The starting design is a 66-residue minibinder whose two helices lie against a largely helical face of its target, a two-component system response regulator from Nitrospinota. The structures and binding effects described here may be plausible, but all are computed, not measured.

Target sequence: MTIIDKVSGTRGKILVIDDEEDVREVLRLHLESAKYTVLEASDGQEALKMMESGSNLLQVGLIICDIRMPKVNGIEAIDFLKQHAPSIPIIVITGYPDSELAVSLLKKGVRDYMVKPVEKEKLLAKVKEILAAPQDFQYA

Starting binder: SPREEEERRKRESKRLKRQVMKLIAEIKRKGGASPEQDRRLERLIKMYRIAFRRLWIAWRRFKASQ

A model of the two together, with the target as the first chain:
Amino acid sequence: MTIIDKVSGTRGKILVIDDEEDVREVLRLHLESAKYTVLEASDGQEALKMMESGSNLLQVGLIICDIRMPKVNGIEAIDFLKQHAPSIPIIVITGYPDSELAVSLLKKGVRDYMVKPVEKEKLLAKVKEILAAPQDFQYA
Amino acid sequence: SPREEEERRKRESKRLKRQVMKLIAEIKRKGGASPEQDRRLERLIKMYRIAFRRLWIAWRRFKASQ
Repeated sequence: MTIIDKVSGTRGKILVIDDEEDVREVLRLHLESAKYTVLEASDGQEALKMMESGSNLLQVGLIICDIRMPKVNGIEAIDFLKQHAPSIPIIVITGYPDSELAVSLLKKGVRDYMVKPVEKEKLLAKVKEILAAPQDFQYA
Repeated sequence: SPREEEERRKRESKRLKRQVMKLIAEIKRKGGASPEQDRRLERLIKMYRIAFRRLWIAWRRFKASQ
């Protein structure tokens, strides 16, 4: 398979970032049941390393992230991705819904937030909606 | 300064991303890649990955300096 074959299709890879392995596994299983390719990271540093691998920068179409990652770099990595890869939508997942947090995340450009536990059908509907939308590319 | 380095790395990353996307668009318009275009695309994607990593490092240094 040539490199152009790898990067010319839809951006169908989904990066899931959560320090809780059980949560990541549930999300992975839901997403894989709909035939999405899932990349996993336990924190922001792993997430950035994953984005740098192969052609993932061109193939990741969605990031799903737990807002309460305990490692220092989790929020930092999300801020970096929003500033420097803004064409990749980010959904935040939280176990503790808070209307002020939701508003703050939406103002910062997060596409949506979801409350744990995430129902399979609700997750897949949101993912399908996001990955079907046209993506804007900005050239500097 | 950390701010100046972050700005330089940002410009480099954007330039390489633009070159990658332009070559992809050219290959799609022509209906496929010659072996030379495929090798060139692979090299550009590698350069873009490296530039993205350097931007991340420079960005963290800039944020730490504030």

The binder's second helix supplies most of the interface, running from target Ile3, past target Leu57 and Leu58, to target Phe80 and His84. Residues belong to the binder unless assigned to the target. Each variant is made from and compared with the reference, the best design so far.

## Variant 1: I27K and F52Y

Ile27 touches target Ile4, while Phe52 nestles among target Leu57, Phe80, Leu81 and Ala85. With both replaced, predicted binding is much weaker, and no reliable pose emerges. A buried hydroxyl or a charge beside a hydrophobic residue could be responsible.

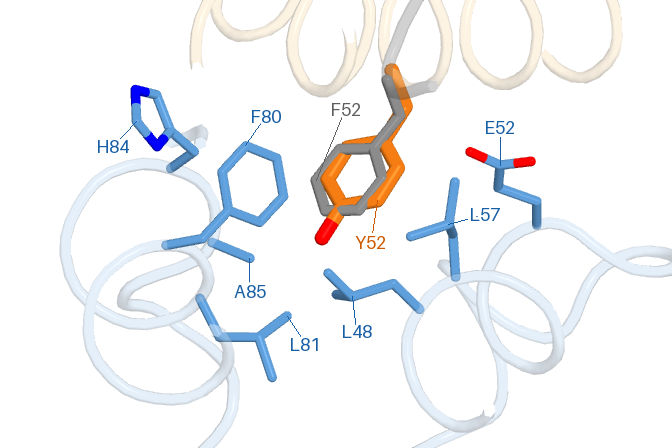
F52Y near target Leu57, Phe80 and Leu81, with the old side chain gray, the new one orange and target residues blue. The close-ups each come from a single predicted structure, whose polar contacts are dashed; the description keeps to bonds found in a majority of the models.

## Variant 2: V20R and A33T

Val20 rests on target Leu58, and Ala33, in the loop, grazes target Ile4. The pair is expected to reduce affinity sharply. The binder's placement becomes uncertain, perhaps because charged arginine is a poor partner for leucine, though neither replacement is tested alone.

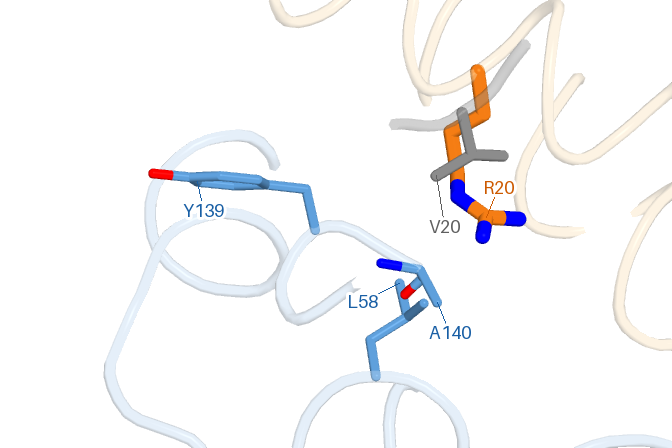
V20R beside target Leu58, Tyr139 and Ala140.

## Variant 3: L55Y and W56L

Leu55 meets target Phe80 and His84; Trp56 spreads across target Gln45, Leu48, Glu76, Ala77 and Phe80. This variant scores far below the reference, without a dependable pose. Leucine probably cannot cover the surface that tryptophan's broad ring does, and the tyrosine may add to the cost.

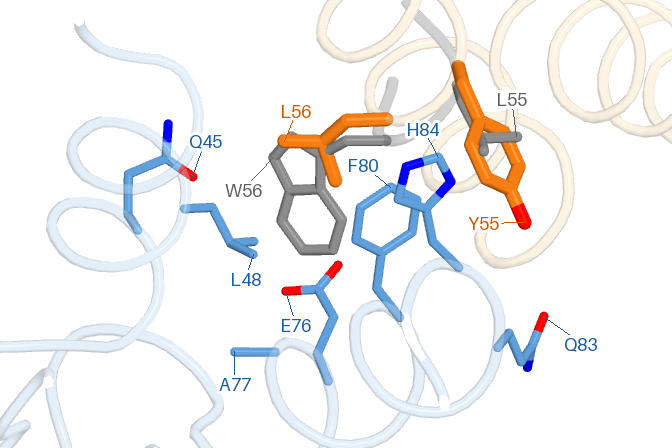
W56L and L55Y near target Leu48, Phe80 and His84.

## Variant 4: R49L

Arg49 leans on target Glu52 and hydrogen-bonds to the backbone of target Glu52 and Gly54. Leucine here is predicted to be severely damaging. No trustworthy arrangement remains to inspect, but a bulky nonpolar group may shield this polar backbone from water while offering nothing in return.

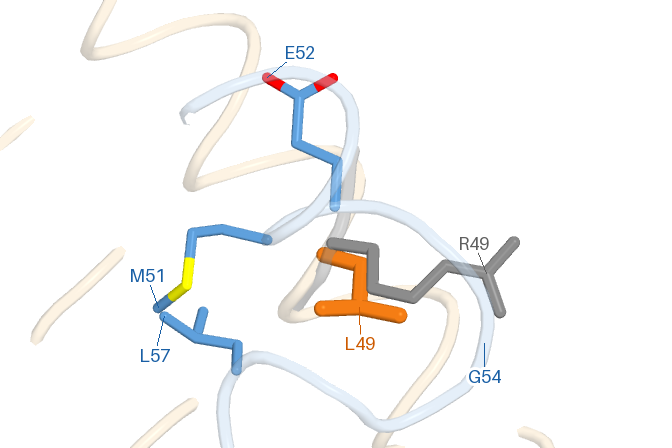
R49L beside target Glu52 and Gly54.

## Variant 5: D38E and L55Y

Asp38 touches target Thr2 and hydrogen-bonds to the backbone of target Ile3 and Ile4; Leu55 lies against target Phe80 and His84. Predicted binding is weaker after these replacements.

Glu38 retains only target Thr2, while Tyr55 keeps both neighbours. Target His84 loses Glu6 and Lys10 and bonds to Tyr48 instead. Either the lost backbone bonds or this rearrangement could explain the decline.

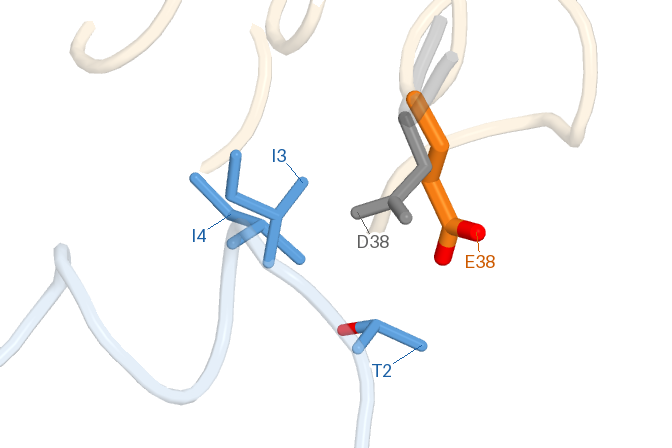
D38E beside target Thr2, Ile3 and Ile4.

## Variant 6: R18S, I45E and F52N

Arg18 hardly reaches target Ala140, but Ile45 contacts target Ile3, Val7 and Leu58, and Phe52 fills the hollow between target Leu57 and Phe80. The combination is predicted to weaken binding greatly, leaving the pose unresolved. Making two hydrophobic anchors polar is the likeliest cause.

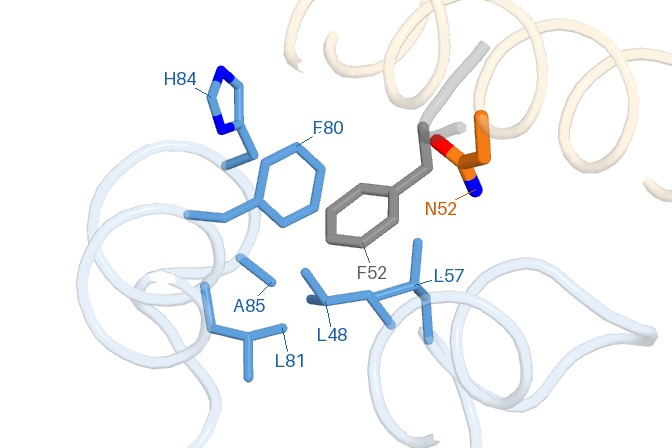
F52N among target Leu57, Phe80 and Leu81.

## Variant 7: R53Y and W59F

Arg53 touches only target Glu52. Trp59 covers target Glu76, Asp79, Phe80 and His84 and hydrogen-bonds to target Gln83. Together the replacements are expected to enhance affinity, and this variant succeeds the starting design as the reference.

Tyr53 hydrogen-bonds to target Gln45 and lies along target Leu48, Lys49 and Glu52, while Arg60 also bonds to that glutamine. Phe59 keeps just target Asp79 and Phe80. The tyrosine's wider coverage plausibly helps, though the two effects are not separated.

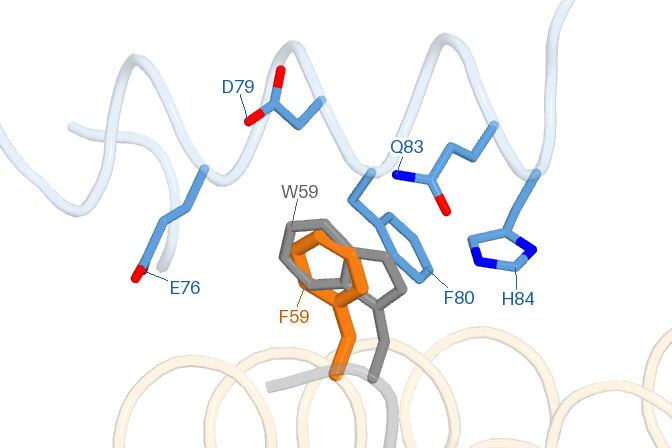
W59F near target Asp79, Phe80 and Gln83.

## Variant 8: K28R, Y53R and F59Y

Lys28 bonds to the backbone of target Ser8, Tyr53 reaches from target Gln45 to Glu52, and Phe59 meets target Asp79 and Phe80. The changes are predicted to be tolerated, with essentially no difference, so the reference stays.

Arg28 preserves the backbone bond, Arg53 touches only target Glu52, and Tyr59 only target Phe80. The contacts do not explain the even result, which cautions against crediting Tyr53 alone for the previous gain.

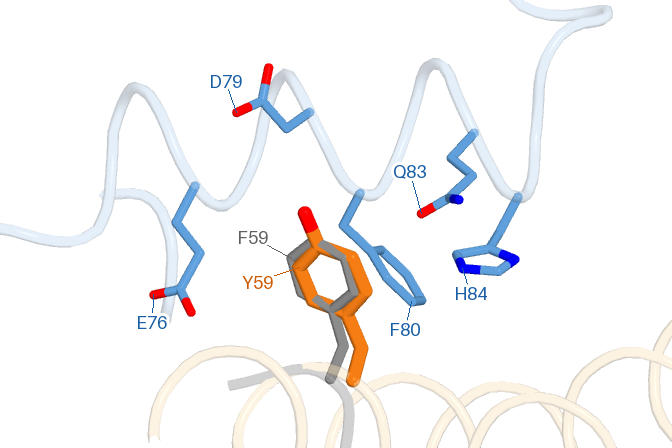
F59Y near target Asp79 and Phe80.

## Variant 9: M21Y

Met21 touches Phe137 in the target's tail. With tyrosine, predicted binding is stronger, and the replacement is carried forward. Tyr21 hydrogen-bonds to target Arg11 and contacts target Leu58 and Tyr139, while Tyr48 also reaches that leucine. A ring with a polar tip seems to suit this mixed surface.

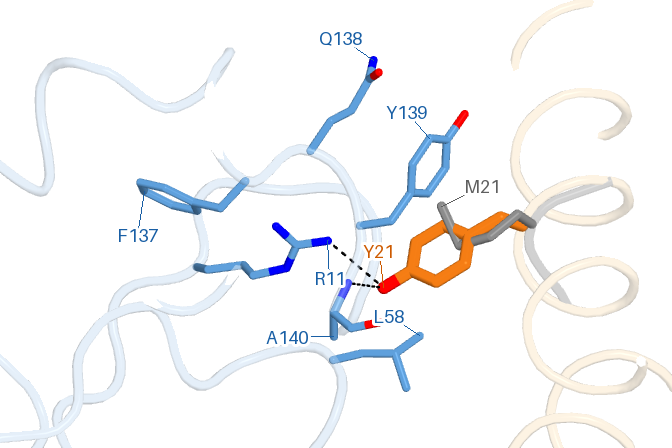
M21Y among target Arg11, Leu58, Phe137 and Tyr139.

## Variant 10: E42L

Glu42 sits against target Ile3. The leucine variant scores far below the reference and cannot be placed reliably. That contact offers no explanation, since leucine would ordinarily suit an isoleucine neighbour.

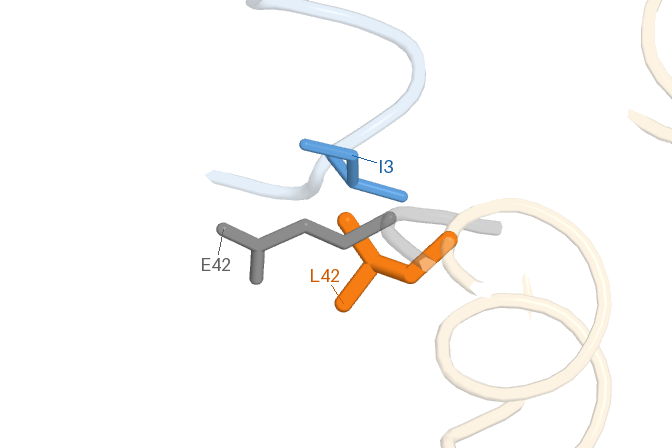
E42L beside target Ile3.

## Variant 11: E42W and W56G

Glu42 adjoins target Ile3, while Trp56 now bonds to target Gln45 and covers a patch including target Leu48 and Phe80. Replacing both is expected to reduce affinity greatly, and the pose is uncertain. Glycine removes a large ring and tends to destabilize helices, but losing Glu42 might be sufficient.

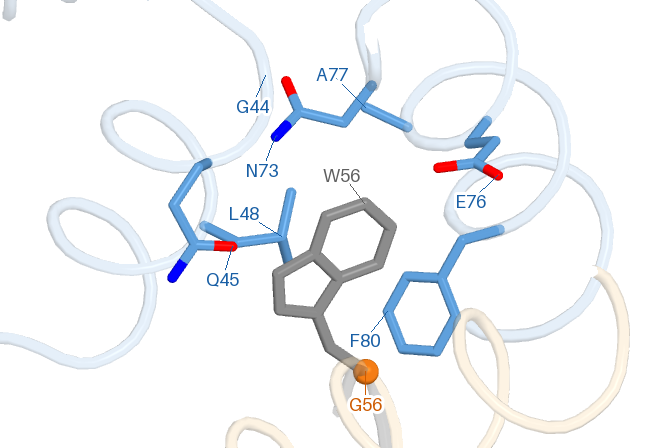
W56G, laid onto the earlier design's pose, near target Gln45, Leu48 and Phe80.

## Variant 12: K17M

Lys17 touches target Tyr139 and Ala140, bonding to the latter's backbone. Predicted binding is about the same with methionine, which is not adopted. Met17 merely brushes target Gln138, suggesting that lysine's contacts with the tail contribute little.

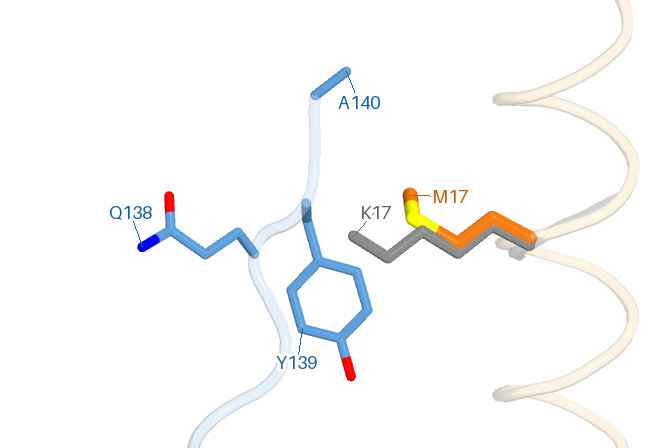
K17M near target Gln138, Tyr139 and Ala140.

## Variant 13: D38E and I50T

Asp38 contacts target Thr2 and Ile3 and bonds to the backbone of target Ile3 and Ile4; Ile50 skims target Glu52. The pair is predicted to be advantageous and enters the reference.

Glu38 hydrogen-bonds to target Thr2 and the backbone of target Ile3, while Thr50 stays peripheral. Glutamate made neither bond in variant 5, so its value may depend on context. The more polar threonine could also contribute.

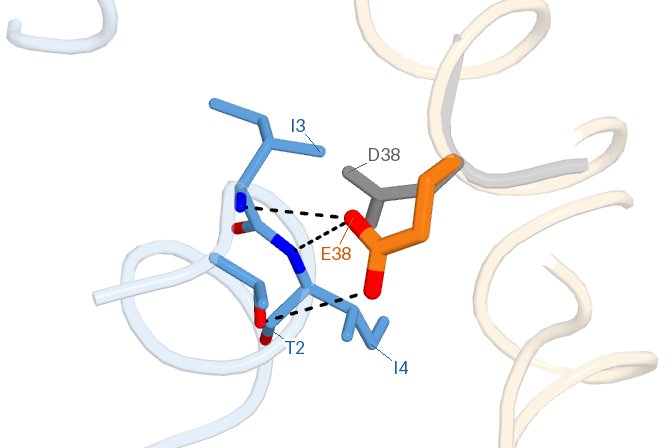
D38E with target Thr2, Ile3 and Ile4.

## Variant 14: E6Y, Y48W and R49G

Glu6 scarcely meets target Gln83 and His84, Tyr48 rests on target Leu57 and Leu58, and Arg49 bonds to the backbone of target Glu52 and Gly54. This variant scores above the reference and takes its place.

Tyr6 hydrogen-bonds to target Gln83 and His84, and Trp48 keeps both leucines. Gly49 makes little contact, but Ile45 now reaches target Gly54 and Lys46 bonds to the backbone of target Glu52. Glycine may allow a close approach that leucine could not, although no replacement is isolated.

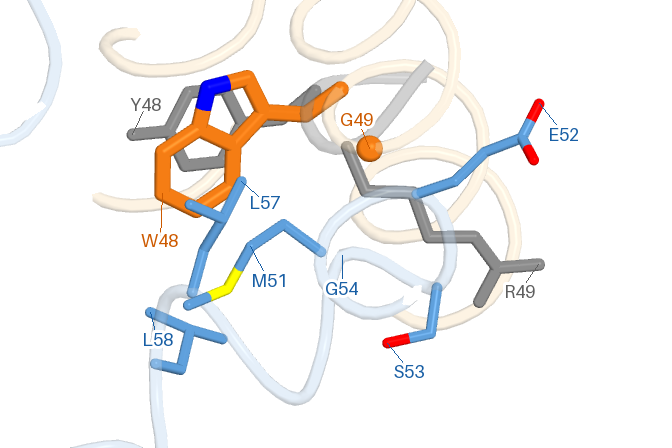
R49G and Y48W near target Glu52, Gly54, Leu57 and Leu58.

## Variant 15: Y6E and G49R

Tyr6 bonds to target Gln83 and His84, and Gly49 lightly touches the stretch around target Gly54. Reverting both while keeping Trp48 is predicted to weaken binding, so the reference holds.

Glu6 bonds only to target His84. Arg49 regains its backbone bonds, but Lys46 loses its own, and Ile45 leaves target Gly54 and Leu58. Tyr6, Gly49 or both therefore appear to matter.

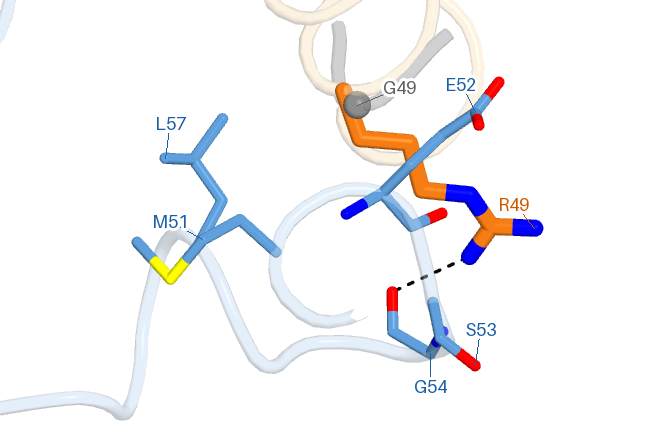
G49R beside target Glu52 and Gly54.

## Variant 16: I24Y, G49I and F52M

Ile24 contacts target Val7 and Leu58, Gly49 lies near target Gly54, and Phe52 is enclosed by target residues including Met51, Leu57 and Phe80. Predicted binding is far weaker, with no credible pose. Crowding at positions 24 and 49, or loss of the central ring, could each be the cause.

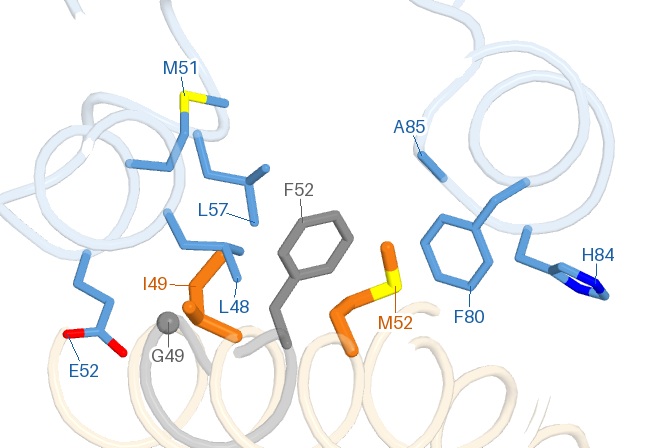
F52M and G49I near target Met51, Leu57 and Phe80.

## What the predictions favor

The best design is variant 14, whose predicted binding is much stronger than the starting design's. It carries E6Y, M21Y, D38E, Y48W, R49G, I50T, R53Y and W59F, and its interface is modelled with confidence.

Final binder: SPREEYERRKRESKRLKRQVYKLIAEIKRKGGASPEQERRLERLIKMWGTAFYRLWIAFRRFKASQ

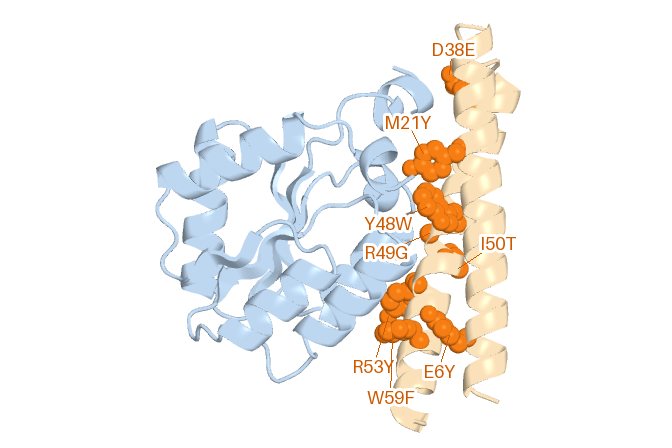
The final complex, with the target pale blue, the binder pale orange and side chains that differ from the start as orange spheres.

The predictions favor a hydrophobic centre, with aromatic Phe52 and Trp56, flanked by Leu55, covering the surface around target Leu48 and Phe80. Aliphatic Val20, Ile24 and Ile45 join rings at positions 21 and 48 around target Leu58. Tyr21 is the only improvement demonstrated alone, and the final model retains its contact with that leucine but not its hydrogen bond.

At the edges, the favored design offers hydrogen-bonding groups: Tyr6 for target Gln83 and His84, Tyr53 and Arg60 for target Gln45, and Lys46 for the backbone of target Glu52. It keeps acidic residues at 38 and 42, while positions 17, 28, 53 and 59 show some latitude.

The clearest things to avoid are leucine at 42 and at 49, where glycine or arginine fares better. Combined replacements also argue, less directly, against charges at 20 and 45, polar or non-aromatic residues at 52, tyrosine at 55 and smaller side chains at 56.